An antibody Fv against a Halomonadaceae nucleotidyltransferase domain-containing protein

The starting design was an antibody Fv, modelled with its binding loops spread over several loops and adjoining strands of a nucleotidyltransferase domain-containing protein from Halomonadaceae. All structures were computed, and changes in binding reflect how a prediction model rated each variant's interface, not any measurement.

Target sequence: MATDTPEPRITLHPHHRRVWVKIGDTLLADTTRAIELRERGYQLRQYIPREDVRMDLLSRSETVTQCPFKGDASYFSFGDQADVAWSYEQPLEGMEVIEVKLAFNAEFAS

Starting design: VH: EVQLVQSGAEVKKPGASVKVSCKASGYTFTEYVVHWVRQAPGQGLEWIGGILALLDRTFYRRKFQGRVTMTADTSTSTVYMELSSLRSEDTAVYYCAREYESRGYFDYWGQGTLVTVSS VL: DVQVTQSPSSLSASVGDRVTITCRSSESVKDPYGRQLLSWYLHKPGKAPQLLIYEGSNRASGVPDRFSGSGSGTDFTLTISSLQPEDFATYYCQQGRKRPFTFGQGTKVEIK

A model of the two together, with the target as the first chain:
Amino acid sequence: MATDTPEPRITLHPHHRRVWVKIGDTLLADTTRAIELRERGYQLRQYIPREDVRMDLLSRSETVTQCPFKGDASYFSFGDQADVAWSYEQPLEGMEVIEVKLAFNAEFAS
Amino acid sequence: EVQLVQSGAEVKKPGASVKVSCKASGYTFTEYVVHWVRQAPGQGLEWIGGILALLDRTFYRRKFQGRVTMTADTSTSTVYMELSSLRSEDTAVYYCAREYESRGYFDYWGQGTLVTVSS
Amino acid sequence: DVQVTQSPSSLSASVGDRVTITCRSSESVKDPYGRQLLSWYLHKPGKAPQLLIYEGSNRASGVPDRFSGSGSGTDFTLTISSLQPEDFATYYCQQGRKRPFTFGQGTKVEIK
Repeated sequence: MATDTPEPRITLHPHHRRVWVKIGDTLLADTTRAIELRERGYQLRQYIPREDVRMDLLSRSETVTQCPFKGDASYFSFGDQADVAWSYEQPLEGMEVIEVKLAFNAEFAS
Repeated sequence: EVQLVQSGAEVKKPGASVKVSCKASGYTFTEYVVHWVRQAPGQGLEWIGGILALLDRTFYRRKFQGRVTMTADTSTSTVYMELSSLRSEDTAVYYCAREYESRGYFDYWGQGTLVTVSS
Repeated sequence: DVQVTQSPSSLSASVGDRVTITCRSSESVKDPYGRQLLSWYLHKPGKAPQLLIYEGSNRASGVPDRFSGSGSGTDFTLTISSLQPEDFATYYCQQGRKRPFTFGQGTKVEIK
């Protein structure tokens, strides 16, 4: 018997091309080591190592949301721009490669 | 076609437990969160919690934590909700519902199960 | 918890009337992808709730085009352009941005 296995809902891919994130004139992230997350029904999202993010310019938000597949997302703000980035600090099994990495709203990233 | 078929009505005394089943068909059962929502007489809809069978991950509304247990049987594509230490205010119609693609809305609902708690 | 409040709690209307129901959440329901995680349901006694509108403004499959949703952030509206006999029911909005998922208290639409 051949069993059709649907493509996984989420796949994770090392992304070796440059990803950078800018808000106004401020460069908040610049990396060649992002993890590209592909999720059914969602835009692609780059998860950036904190070493490549200006964490000193971000402030922790009280916002937390829950993804049944990835875990709890913590949010970060930049100045008066609320919740511009998020991170899974204790991701669920299978999502370990994005642990503590930051994703940004698409409007800021290139 | 997506269907959610629930077990039949239950009558219970205060202090007892009830276990309601919800059999899913027409989709990949393990990949969608199934939620439970209830409606007490004269009241609105109240979210109880949900379960993702793929990861055996449950989410309970705080007021039900300690009294509710949700489980899934992947071999029968069935979710269960067990509510313990029943009180008269737990009298309600209980619905299972499928959340579409983690998008926070319920596209398919079971027919409902009346649970009556009376002395 | 995100509080969701509907207005009005009830209304009386005649077949053919335009009906407008509002829903206000205590915080934005917009997700990082720009989706408005606010949905509308129709509910009749003895029946399961039926999805009408998802993600703020999208009609669910099989829902007549007299039903429309609009709004963003915290303020949302369900409009029934010409009320039909089968539309006398209770309507609920629901936010899906944060758990616990929460419903408005409901709006009962009754025959005048």

Numbering runs sequentially along each chain. Binder residues are marked VH or VL, and unmarked residues belong to the target.

VH V33, VH L52, VH F59 and VH S102 gathered around P68 in one target loop, while VH R57 hydrogen-bonded to that loop's backbone. Both chains met at Y42 in another, with VL Y33 and VL R35 lying against it. VH E31 and VH E101 formed salt bridges with R40 and R9, respectively, and VL P32 rested on the strand residues Y75 and W86.

The first step, VH Y32W in CDR-H1, gave a predicted loss. The tyrosine had made no consistent target contact, and the tryptophan variant could not be placed reliably, so the contacts offered no explanation. The starting design remained the current lead.

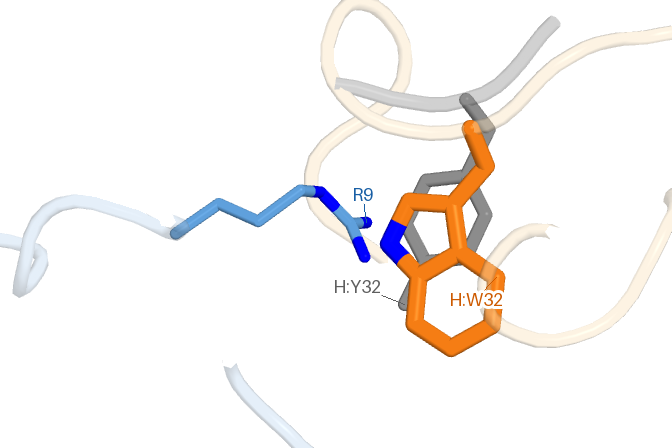
VH Y32W near target R9, with the old side chain in gray, the new one in orange and the target in blue. The close-ups each come from a single predicted structure, whose polar contacts are dashed; the description keeps to bonds found in a majority of the models.

VL R35W, in CDR-L1, was predicted to be severely damaging. Arginine had lain against Y42 and hydrogen-bonded to the backbone of G41, whereas tryptophan left the binding geometry uncertain. Its rigid double ring may have been too large for the space beside this loop.

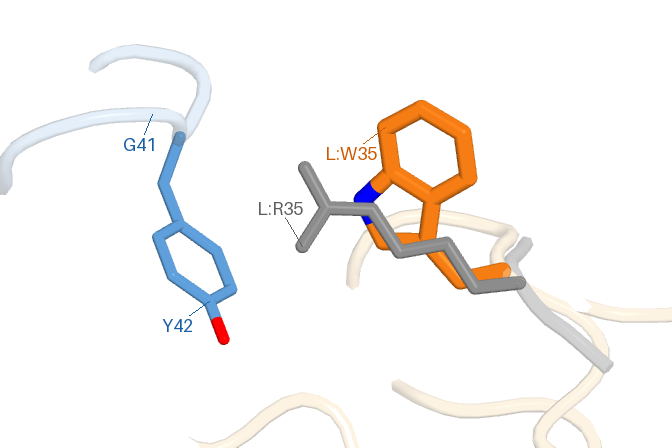
VL R35W with target G41 and Y42.

VH S102T, in CDR-H3, brought a predicted gain and became the current lead. Threonine kept serine's backbone hydrogen bond to Y42 and its contact with P68, adding another hydrogen bond to Y42 and packing against F69. VH L55 also met F69, although VH R57 lost its salt bridge with D72 and VL K98 left T65. The extra methyl group probably suited a spot where a hydrogen-bonding partner adjoined a nonpolar surface.

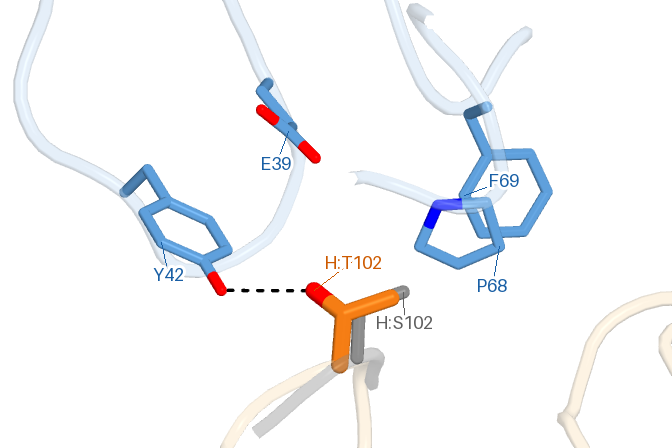
VH S102T with target E39, Y42, P68 and F69.

The CDR-H2 mutation VH L55N was predicted to be tolerated, without benefit, and was not kept. Leucine's packing against F69 gave way to a hydrogen bond from asparagine to the P68 backbone. VL R99 gained a hydrogen bond to the Q66 backbone, while VH R57 lost its bond to P68 and VH E101 its bond to Y42. These exchanges apparently cancelled out.

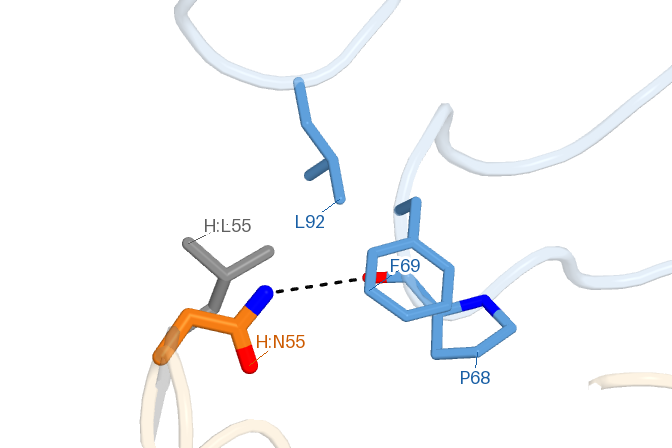
VH L55N with target P68, F69 and L92.

With VL Y33T in CDR-L1, the Fv was predicted to bind more weakly. Tyrosine had covered Y42, Q43 and R45, but threonine only grazed Y42 and R45. The short side chain presumably could not replace the ring's broad surface, even though the salt bridge from VH R57 to D72 returned.

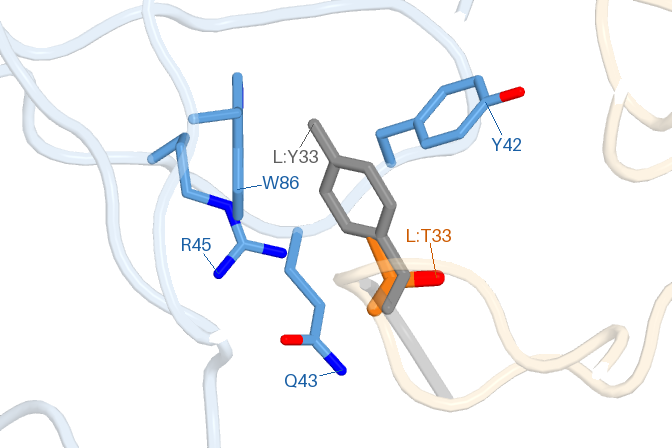
VL Y33T with target Y42, Q43, R45 and W86.

VH E101D, in CDR-H3, produced a predicted loss. Aspartate preserved the salt bridge with R9 but not the position's backbone hydrogen bond to Y42. The backbone bonds from VH T102 to Y42 and from VH E31 to R9 also disappeared, while VL R99 gained a bond to Q66. Reaching R9 with one less methylene may have pulled the binder loop out of position.

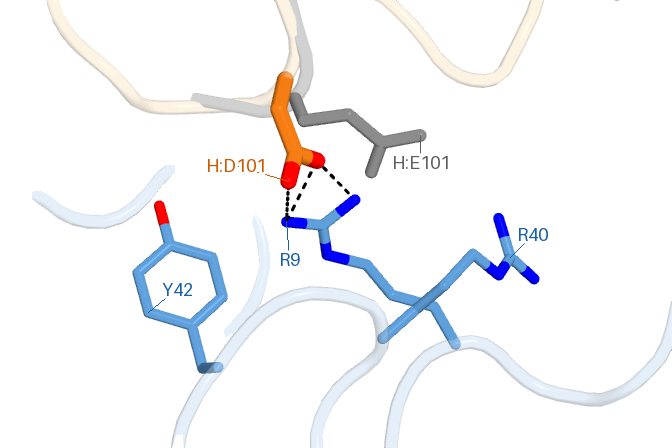
VH E101D with target R9, R40 and Y42.

VL R97I, in CDR-L3, led to a large predicted loss. Arginine had only brushed T65 and Y75 in the current lead, yet the isoleucine variant yielded no dependable model of the complex. Such light contacts did not account for the size of the effect.

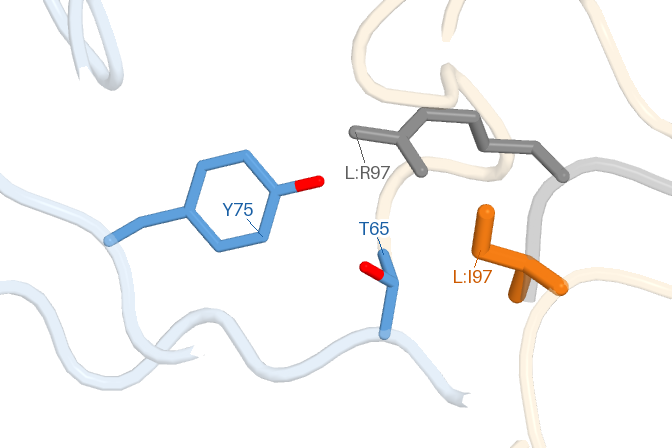
VL R97I with target T65 and Y75.

The VL Y33I variant was predicted to bind far more weakly. It removed the ring that had spanned Y42, Q43 and R45, and its placement on the target was uncertain. Hydrophobicity alone seemed insufficient here, although the contacts did not reveal why isoleucine fared worse than threonine.

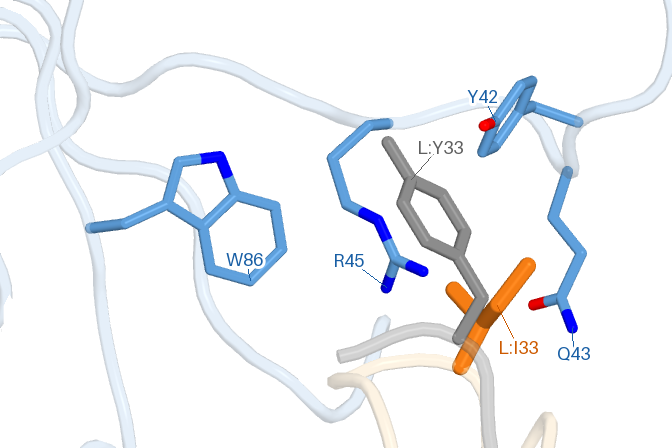
VL Y33I laid onto the earlier design's pose, with target Y42, Q43, R45 and W86.

VL R35F was predicted to be advantageous and joined VH S102T in the current lead. Phenylalanine gave up arginine's hydrogen bond to G41 but stayed against Y42. VH R103 gained a hydrogen bond to Y42 and VL R99 met Q66, while backbone bonds were lost from VH E31 to R9 and from VH E101 and VH T102 to Y42. A single ring plausibly matched the target tyrosine better than flexible arginine or bulkier tryptophan did.

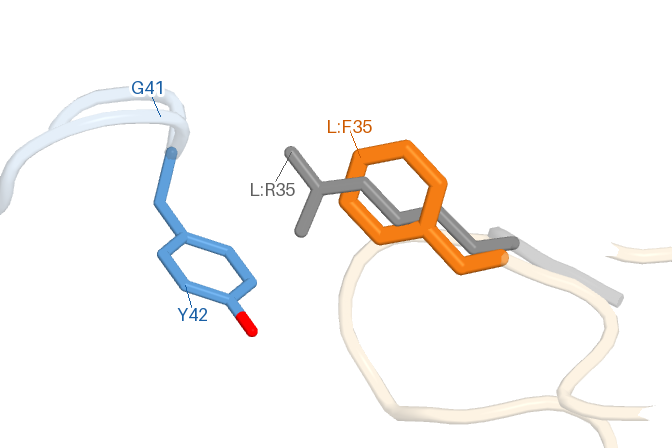
VL R35F with target G41 and Y42.

The next mutation, VL Y33E, was predicted to be damaging. Glutamate maintained the contact with Y42 and replaced tyrosine's packing against R45 with a salt bridge. The ion pair may not have repaid the loss of the ring and the cost of stripping water from a carboxylate.

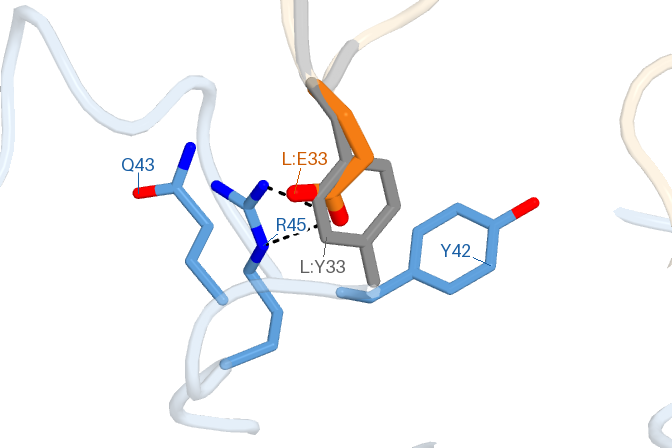
VL Y33E with target Y42, Q43 and R45.

For VL D31V, in CDR-L1, the predicted loss was large. Aspartate had made only glancing contact with Y42, and the valine variant could not be positioned with confidence. The aspartate may have helped shape its own loop, but the target contacts left the result unexplained.

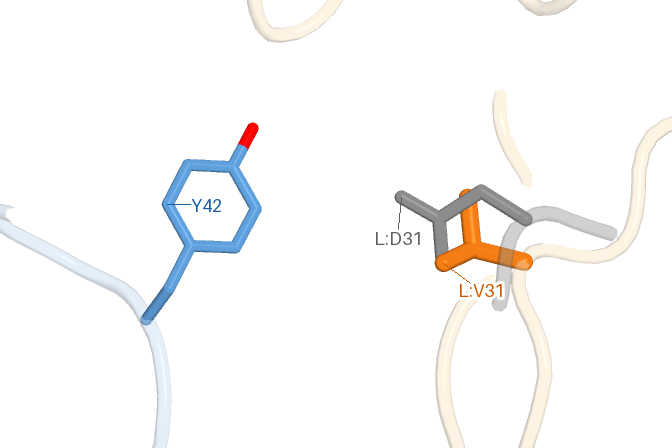
VL D31V laid onto the earlier design's pose, with target Y42.

With VL F35V, the design was predicted to bind more weakly, so phenylalanine stayed. Valine made no lasting target contact where the ring had met Y42. VH R103 also lost its hydrogen bond to Y42, although VH T102 regained its backbone bond there. Valine was probably too short, which suggested that this position depended on reach as well as nonpolar character.

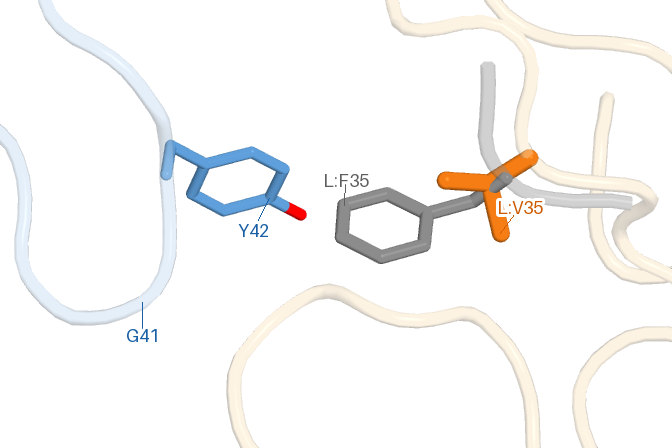
VL F35V with target G41 and Y42.

VL R97W left predicted binding essentially unchanged and was not carried forward. Arginine, which in this lead hydrogen-bonded to Y75, was replaced by a ring lying against T65 and Y75. Contacts from VH L55 to F69 and from VL R99 to Q66 were lost. Broad packing could apparently stand in for the polar contact, perhaps because tryptophan, unlike isoleucine, shares arginine's reach and flat end.

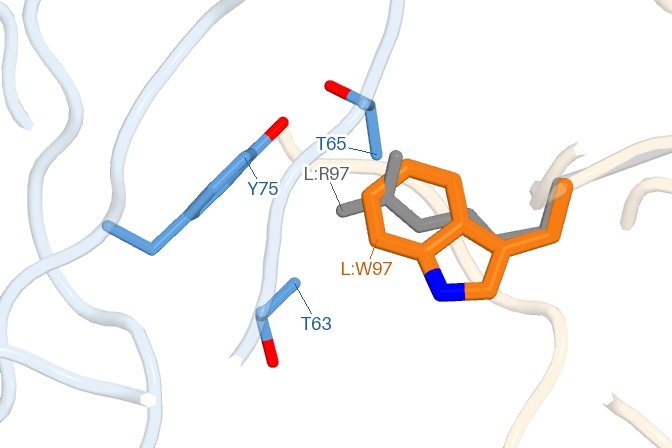
VL R97W with target T63, T65 and Y75.

VH R57K, in CDR-H2, resulted in a predicted loss. Arginine had hydrogen-bonded to the backbones of C67 and P68, paired with D72 and leaned on L92. Lysine merely skimmed L92, and VH L55 left F69, although VH E31 recovered its backbone bond to R9. Since the charge was conserved, the likely difference was arginine's guanidinium group, which can donate hydrogen bonds across a wider span.

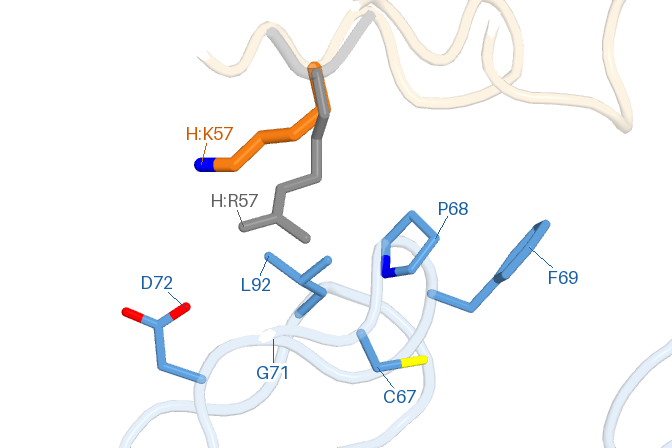
VH R57K with target C67, P68, F69, G71, D72 and L92.

With VL P32G in CDR-L1, the Fv was predicted to bind more tightly, and the mutation was kept. Proline's packing against Y75 and W86 gave way to a main-chain hydrogen bond between glycine and A106, in a target helix. VL K30 formed a salt bridge with neighboring E107, and VL Y33 took up contact with W86. Glycine supplies the backbone NH and flexibility that proline lacks, which may have let the loop settle against the helix.

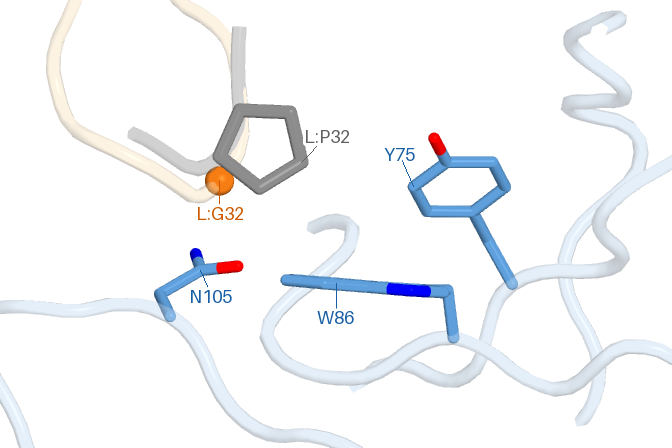
VL P32G with target Y75, W86 and N105.

The best design overall combined VH S102T, VL R35F and VL P32G. It was predicted to bind far more tightly than the starting design, with a confidently modelled interface.

Final design: VH: EVQLVQSGAEVKKPGASVKVSCKASGYTFTEYVVHWVRQAPGQGLEWIGGILALLDRTFYRRKFQGRVTMTADTSTSTVYMELSSLRSEDTAVYYCAREYETRGYFDYWGQGTLVTVSS VL: DVQVTQSPSSLSASVGDRVTITCRSSESVKDGYGFQLLSWYLHKPGKAPQLLIYEGSNRASGVPDRFSGSGSGTDFTLTISSLQPEDFATYYCQQGRKRPFTFGQGTKVEIK

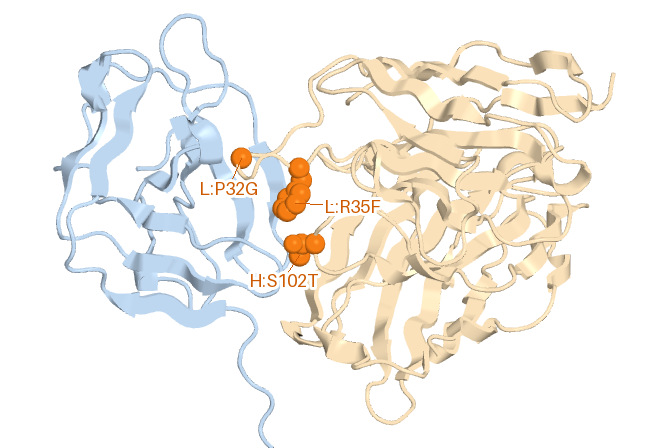
The final complex, with the target in pale blue, the binder in pale orange and the side chains that differ from the start as orange spheres.

Taken together, the predictions favored a binder that held both the Y42 loop and the loop bearing P68 and F69. Around Y42, they preferred tyrosine at VL 33 and phenylalanine at VL 35, with threonine at VH 102 bridging the two loops. Around P68, they preferred arginine at VH 57 to engage the backbone, beside nonpolar VH V33, VH L52 and VH F59, which were never varied. Glutamate at VH 101 paired with R9, and glycine at VL 32 extended the interface to the helix. There was some latitude at VH 55, which accepted asparagine, and at VL 97, which accepted tryptophan.

The predictions argued against threonine, isoleucine or glutamate at VL 33, a much larger or smaller side chain at VL 35, and shorter residues of like charge at VH 57 and VH 101. They also disfavored VH Y32W, VL D31V and VL R97I, a reminder that a residue with little target contact was not necessarily free to change.